Side-chain substitutions in a nanobody modelled against ribosomal protein bL21

An arginine stood out at the binding site on bL21, a protein of the bacterial large ribosomal subunit. Its long, positively charged side chain shared a surface of strands with a tyrosine and several aliphatic residues, bordered by a glycine-rich loop. The binder was a 122-residue nanobody (VHH). None of the nanobodies described here was made or assayed, and their structures and binding effects alike are predictions.

Target sequence: MYAVIKTGGKQYRVIAGQKLKIEQIAADIGQQITLNEVLAVGSGEGLVVGTPLVSGASVVAKVVSQGRHDKVRIFKMRRRKHYQKRQGHRQNYTEIQVETVNA

Starting nanobody: DVQLVESGGGLVQPGGSLRLSCAASGFTFSIDFQGWFRQAPGKEREFIGAIDLELGITFYAVSVKGRFTISRDNSKNTLYLQMNSLRPEDTAVYYCAAIVFDAEGHGLKAYWGQGTLVTVSS

Here is the predicted structure of the unmutated complex.
């Protein structure tokens, strides 16, 4: 079961059983959450695309961790132009494991 | 300027086969899905099948599963629909679509071709 969800202003392609990092949400590690903003649902029987949301669809997931994205590596070119501190760009994330895609 | 051009439609006998093409051009951004829809006279536009361009996963409507196959030629930026075991009820104008998911919260935007007619008749 495949879905496209929207959370935190971003879209994510998810498959049941998958782990992925999403825009941070307020939830405890181990908590089960339900993501109700589903833009599309797909299976071996078809694709339902929302207008804008697929009515009655949801994704149930478990929070695996909370954290921050790693820095982007742009060092080592020390030198030419001032290598500026690009490593400062971090965003918080919630890692989830998708349990069920409900259509 | 974005453009989708369908081709390959025509008249075919029941049980026959036909291959539709959809050439995409002018897209300066990533497309999330490409797919096929059809519309018979007096009916609503019906989903036929689609492919998730990032993951390569294909989806088919129940009415065509096992008979139609979606494929893509990345070098030509062209989507194909192979239609086998055609029936009179497959007669319709077939449209290619490109679907782009928007971070702004509206969900998605679809771009459509002008369609190619497929007639299945004895």

Residues were numbered sequentially along each chain, not by an antibody scheme. In the starting model, the nanobody's Asp32, Asp52 and Glu54 formed salt bridges with target Arg13, while its Phe33 and Phe59 lay against target Tyr2 and Leu47. The third complementarity-determining region (CDR3) reached target Val4, Lys6, Gln11, Leu39 and Val49. Each design was built from the current lead and compared with it, beginning with this nanobody.

1. The first design changed alanine 50 to methionine and glutamate 54 to asparagine, both in CDR2. Ala50 had only grazed target Leu47, whereas Glu54 had rested against target Arg13 in a salt bridge. The predicted effect was negative, and neither substitution was kept. No reliable binding pose emerged, and the cost of added bulk could not be separated from that of lost charge.

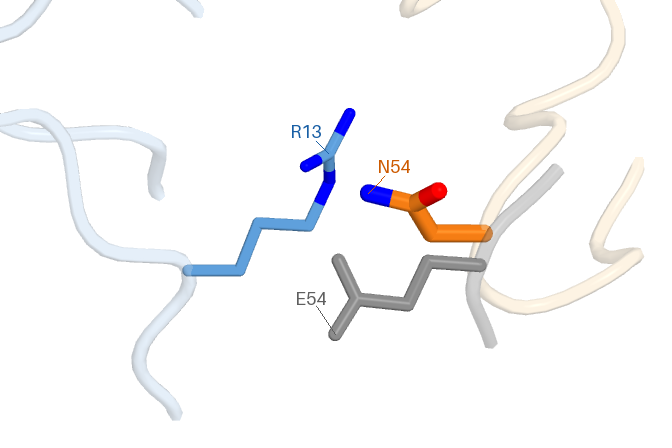
Glutamate 54 to asparagine is shown beside target Arg13, with the old side chain in gray, the new one in orange and the target residue in blue. Here and below, any dashes link polar atoms that lie close in one sampled model; the discussion ignores those that don't recur across predictions.

2. Changing phenylalanine 59 to tyrosine added a hydroxyl to a CDR2 ring that had contacted target Tyr2, Gly42, Ser43, Gly46 and Leu47. This design scored below the current lead. Its placement on the target was uncertain, but a polar group may have been hard to accommodate where the ring met the loop.

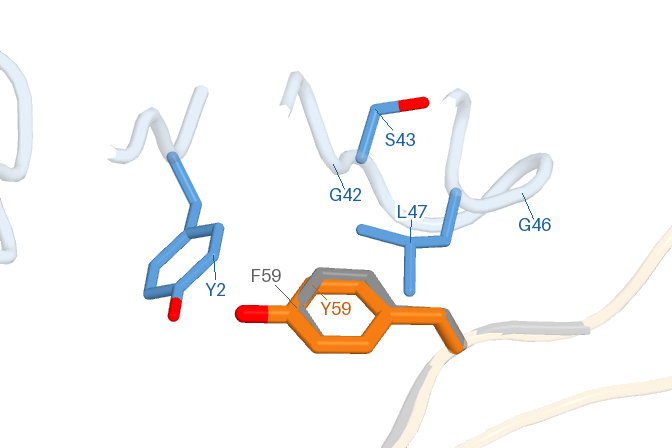
Phenylalanine 59 to tyrosine is overlaid on the earlier pose, with target Tyr2, Gly42, Ser43, Gly46 and Leu47.

3. The substitution of alanine 50 to valine enlarged the CDR2 side chain that had lightly touched target Leu47. It had a negative predicted effect. The model gave no dependable contacts, although this result and the earlier methionine design were both consistent with limited room at position 50.

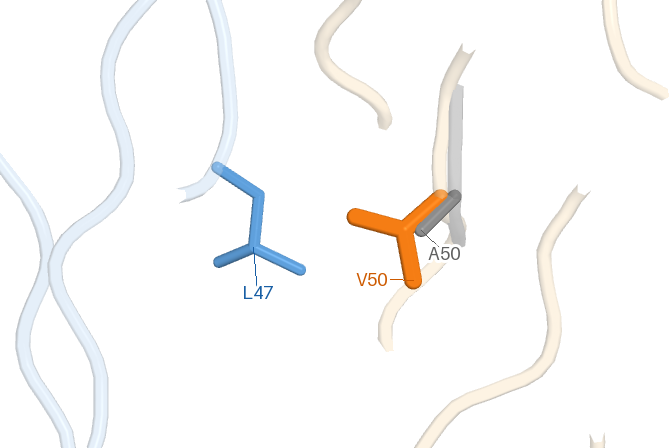
Alanine 50 to valine is superimposed on the earlier pose near target Leu47.

4. Next came aspartate 52 to glutamine in CDR2. Asp52 had lain against target Tyr2 and Arg13, forming a hydrogen bond with the first and a salt bridge with the second. The design scored below the current lead and could not be positioned with confidence. Glutamine is longer and neutral, so it probably sacrificed both the charge pairing and the geometry of the hydrogen bond.

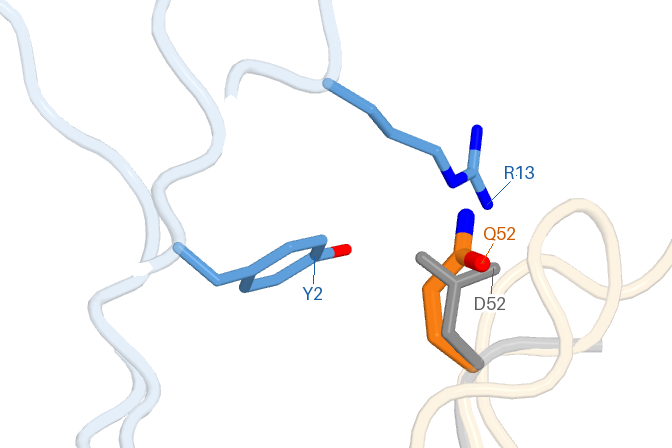
Aspartate 52 to glutamine is overlaid on the earlier pose beside target Tyr2 and Arg13.

5. In CDR3, glycine 107 to tyrosine introduced a large ring at a position with no persistent target contact. The predicted effect was negative. With no trustworthy pose, contacts could not explain it, though the loop may have depended on the small size or backbone freedom of glycine.

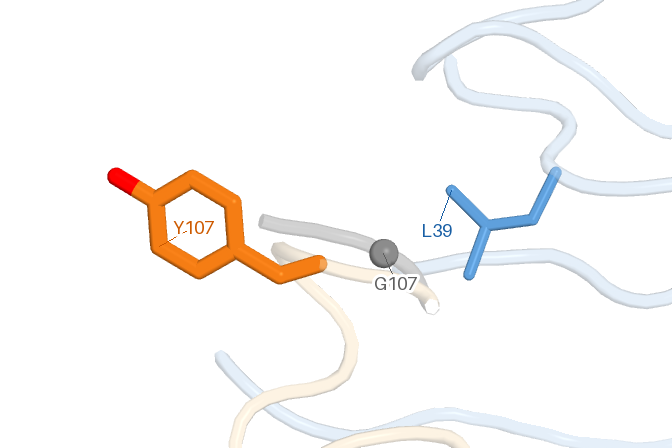
Glycine 107 to tyrosine is laid over the earlier pose, with target Leu39.

6. Phenylalanine 33 to leucine replaced a CDR1 ring that had sat against target Tyr2, Val4 and Leu47. This design scored about level with the current lead, which kept its phenylalanine. The new contacts were unresolved, so the result only hinted that a smaller hydrophobic side chain could serve here.

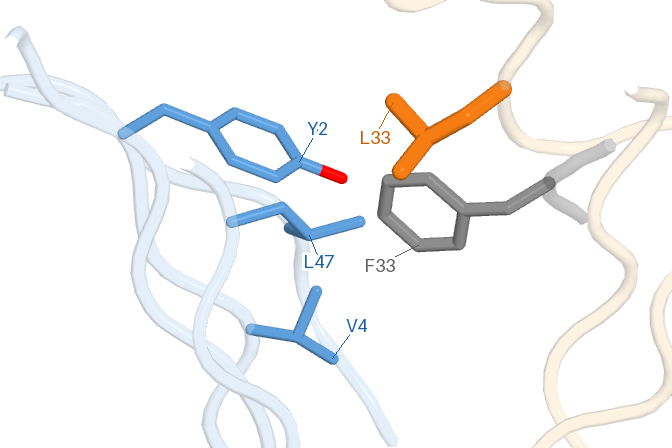
Phenylalanine 33 to leucine appears with target Tyr2, Val4 and Leu47.

7. Two CDR3 substitutions were combined, glycine 105 to glutamine and leucine 108 to tryptophan. The Gly105 backbone had hydrogen-bonded to target Lys6, and Leu108 had touched target Val49. Together they scored below the current lead, and no convincing pose was found. Either the loss of a flexible glycine or the bulk of tryptophan could have disturbed the loop.

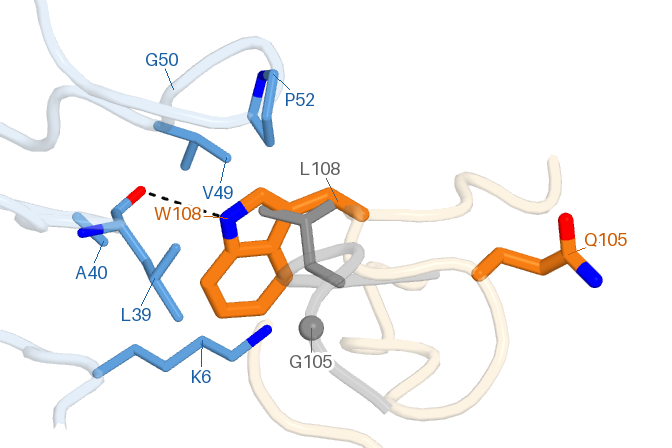
Glycine 105 to glutamine and leucine 108 to tryptophan are shown with target Lys6, Leu39, Ala40, Val49, Gly50 and Pro52.

8. This design paired leucine 55 to glutamate in CDR2 with aspartate 102 to threonine in CDR3. Leu55 had leaned on target Tyr2 and Arg13, while the Asp102 backbone had hydrogen-bonded to target Gln11. The predicted effect of the pair was negative, and the binding arrangement was uncertain. Another acid near target Arg13 may have been a poor exchange for hydrophobic contact, but the threonine could equally have been responsible.

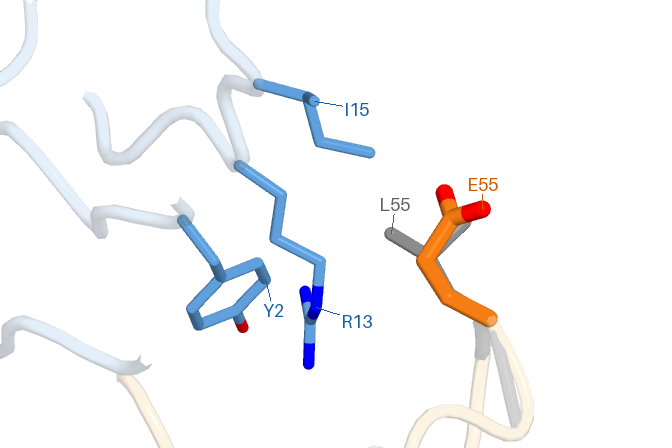
Leucine 55 to glutamate is superimposed on the earlier pose, with target Tyr2, Arg13 and Ile15.

9. Aspartate 52 to tryptophan and phenylalanine 59 to asparagine altered two CDR2 residues that had both met target Tyr2. Asp52 had also paired with target Arg13, and Phe59 had covered the target's glycine-rich loop and Leu47. The design scored below the current lead and lacked a reliable pose. Losing the charge and losing the ring were both plausible causes, in keeping with the single substitutions at these positions.

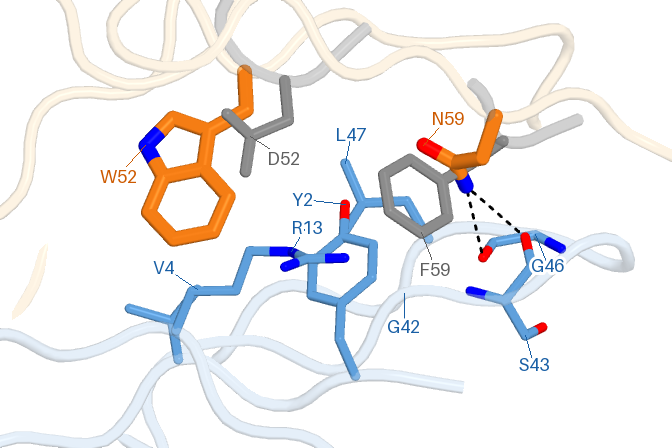
Aspartate 52 to tryptophan and phenylalanine 59 to asparagine appear among target residues including Tyr2, Arg13, Gly42, Gly46 and Leu47.

10. Glutamate 54 to isoleucine in CDR2 was combined with leucine 108 to proline in CDR3. Glu54 had formed a salt bridge with target Arg13, and Leu108 had touched target Val49. The predicted effect was positive, and this design became the current lead. Ile54 lay against target Arg13 without a charge pair, and Pro108 met target Pro52. Nanobody Phe33 and Ile99 gained contact with target Ala40 and Val49, respectively. Meanwhile, Asp32 lost its packing and backbone hydrogen bond with target Arg13, and Asp102 its backbone hydrogen bond to target Gln11. Isoleucine may have suited the arginine's aliphatic stem, and proline may have restrained CDR3 in a useful shape, but neither was tested alone.

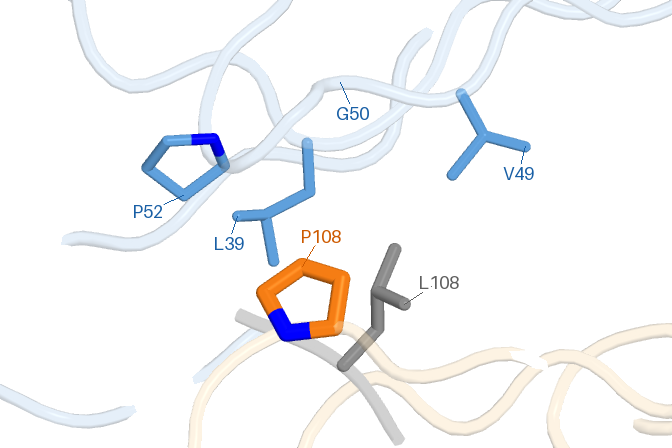
Leucine 108 to proline is shown with target Leu39, Val49, Gly50 and Pro52.

11. Alanine 103 to isoleucine enlarged a CDR3 residue that had made no lasting contact with the target. The design scored below the current lead. Isoleucine made no such contact either, so the interface offered no explanation.

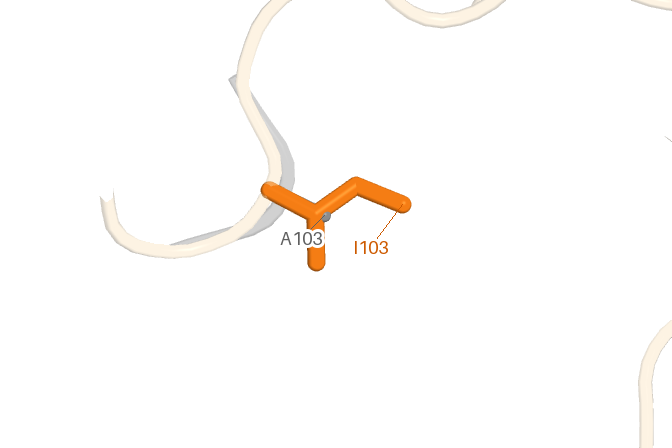
Alanine 103 to isoleucine is shown with no target residue near enough to draw.

12. Phenylalanine 101 to leucine altered a CDR3 side chain that had pressed against target Val4, Gln11, Leu39 and Ala40. This design scored above the current lead and replaced it. Leu101 retained the contacts with target Val4, Leu39 and Ala40 but no longer reached the polar Gln11. A smaller, branched side chain probably fitted this aliphatic patch better than a flat ring.

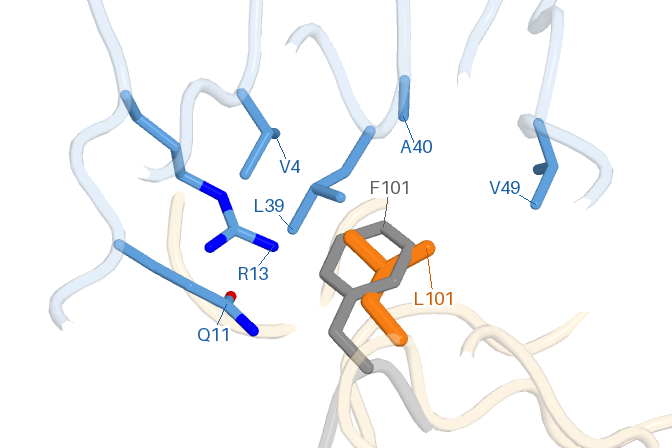
Phenylalanine 101 to leucine appears with target Val4, Gln11, Arg13, Leu39, Ala40 and Val49.

13. Lysine 109 to arginine preserved the positive charge at a CDR3 position that had not consistently touched the target. The predicted effect was about neutral, and lysine was retained. Arginine also found no stable partner, which probably explained the lack of change.

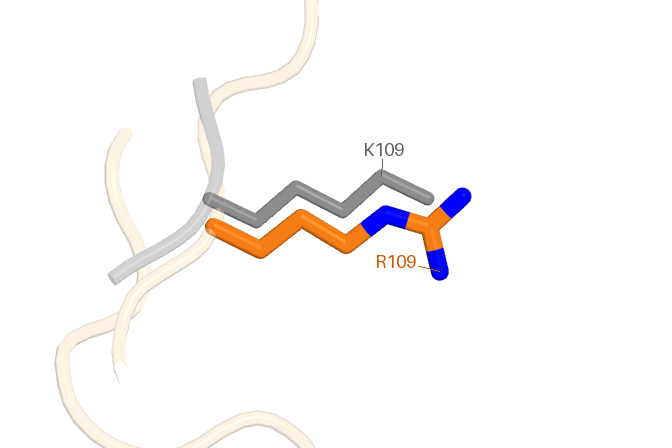
Lysine 109 to arginine is shown without target residues, as none lay close enough.

14. The next substitution, alanine 110 to tyrosine, concerned another CDR3 residue without a regular target contact. Its predicted effect was positive, and it was carried into the current lead. Tyr110 only brushed target Val49. Elsewhere, nanobody Phe33 gained contact with target Tyr2 and framework Phe47 with target Gly46 and Leu47, while Phe59 lost contact with target Ser43. The benefit may therefore have been indirect, arising from a shift in how the nanobody sat on the target.

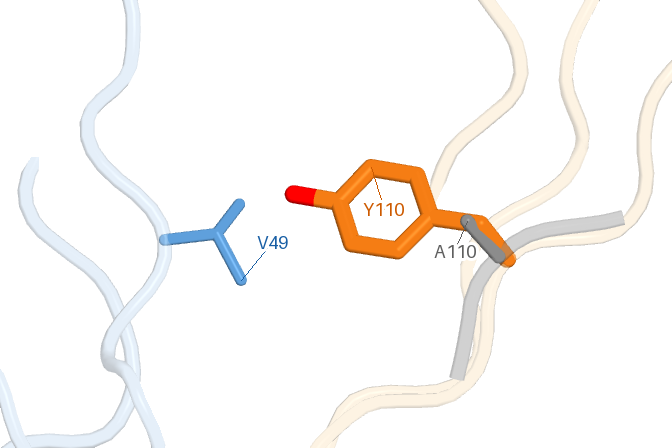
Alanine 110 to tyrosine is shown beside target Val49.

15. Aspartate 32 to tyrosine in CDR1 accompanied phenylalanine 59 to tyrosine in CDR2. Asp32 had held a salt bridge with target Arg13, and Phe59 had contacted target Tyr2, Gly42, Gly46 and Leu47. The design scored far below the current lead. Tyr32 made only glancing contact with target Gln11 and Arg13. Tyr59 stayed on the loop but hydrogen-bonded to target Tyr2 instead of packing against it, and the contacts just gained by nanobody Phe33 and Phe47 disappeared. Since Tyr59 alone had been unfavorable in the starting nanobody, it probably contributed here, perhaps compounded by the lost salt bridge.

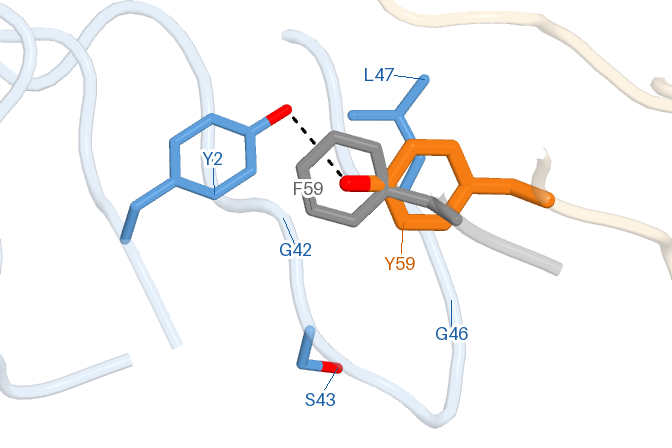
Phenylalanine 59 to tyrosine appears with target Tyr2, Gly42, Ser43, Gly46 and Leu47.

16. Glutamate 104 to serine removed a CDR3 charge that had no steady partner on the target. The design scored roughly even with the current lead and was not adopted. Serine likewise made no sustained contact, suggesting that this side chain contributed little to the interface.

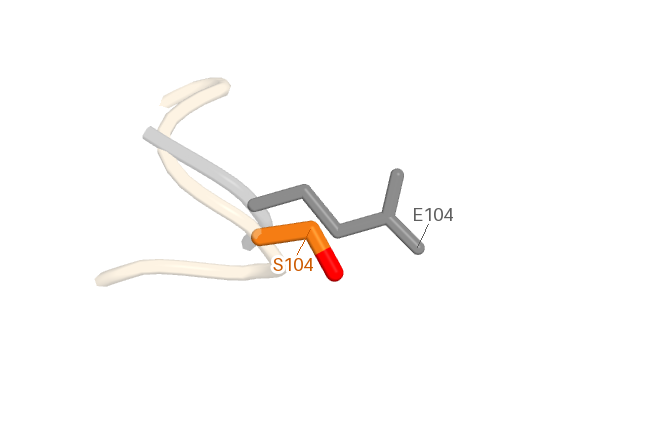
Glutamate 104 to serine is shown with no target residue within drawing distance.

The best design overall was design 14, which carried glutamate 54 to isoleucine, phenylalanine 101 to leucine, leucine 108 to proline and alanine 110 to tyrosine. It scored far above the starting nanobody, and its interface was predicted with moderate confidence.

Final nanobody: DVQLVESGGGLVQPGGSLRLSCAASGFTFSIDFQGWFRQAPGKEREFIGAIDLILGITFYAVSVKGRFTISRDNSKNTLYLQMNSLRPEDTAVYYCAAIVLDAEGHGPKYYWGQGTLVTVSS

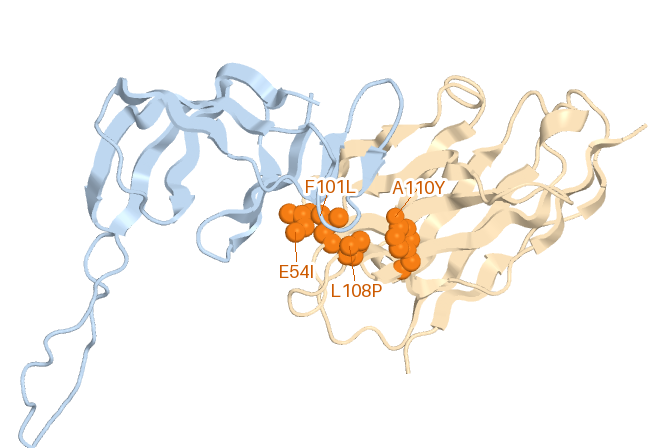
The whole final complex is shown with the target in pale blue, the nanobody in pale orange and the side chains that differ from the start as orange spheres.

Around target Arg13, the predictions favored a mixture of charge and hydrophobic contact. Nanobody Asp32 and Asp52 supplied salt bridges, with Asp52 also hydrogen-bonding to target Tyr2, while Ile54 and Leu55 lay against the arginine. Nonpolar rings at nanobody positions 33, 47 and 59 together covered target Tyr2, Leu47 and the glycine-rich loop, although leucine appeared tolerable at 33. Framework Tyr60, Val62 and Lys65 also met that loop in the final model but were never varied.

On the aliphatic patch of target Val4, Leu39, Ala40, Val49 and Pro52, the favored design presented aliphatic side chains of its own in Ile99, Leu101 and Pro108. Its Tyr110 sat at the margin, and its Asp102 paired with target Lys6. The predictions argued against enlarging the nanobody's Ala50, Ala103 or Gly107, replacing its Asp52 with a larger neutral residue, or adding polarity to its Phe59. Less certainly, because these positions changed only in pairs, they also favored keeping nanobody Asp32, Leu55, Asp102 and Gly105.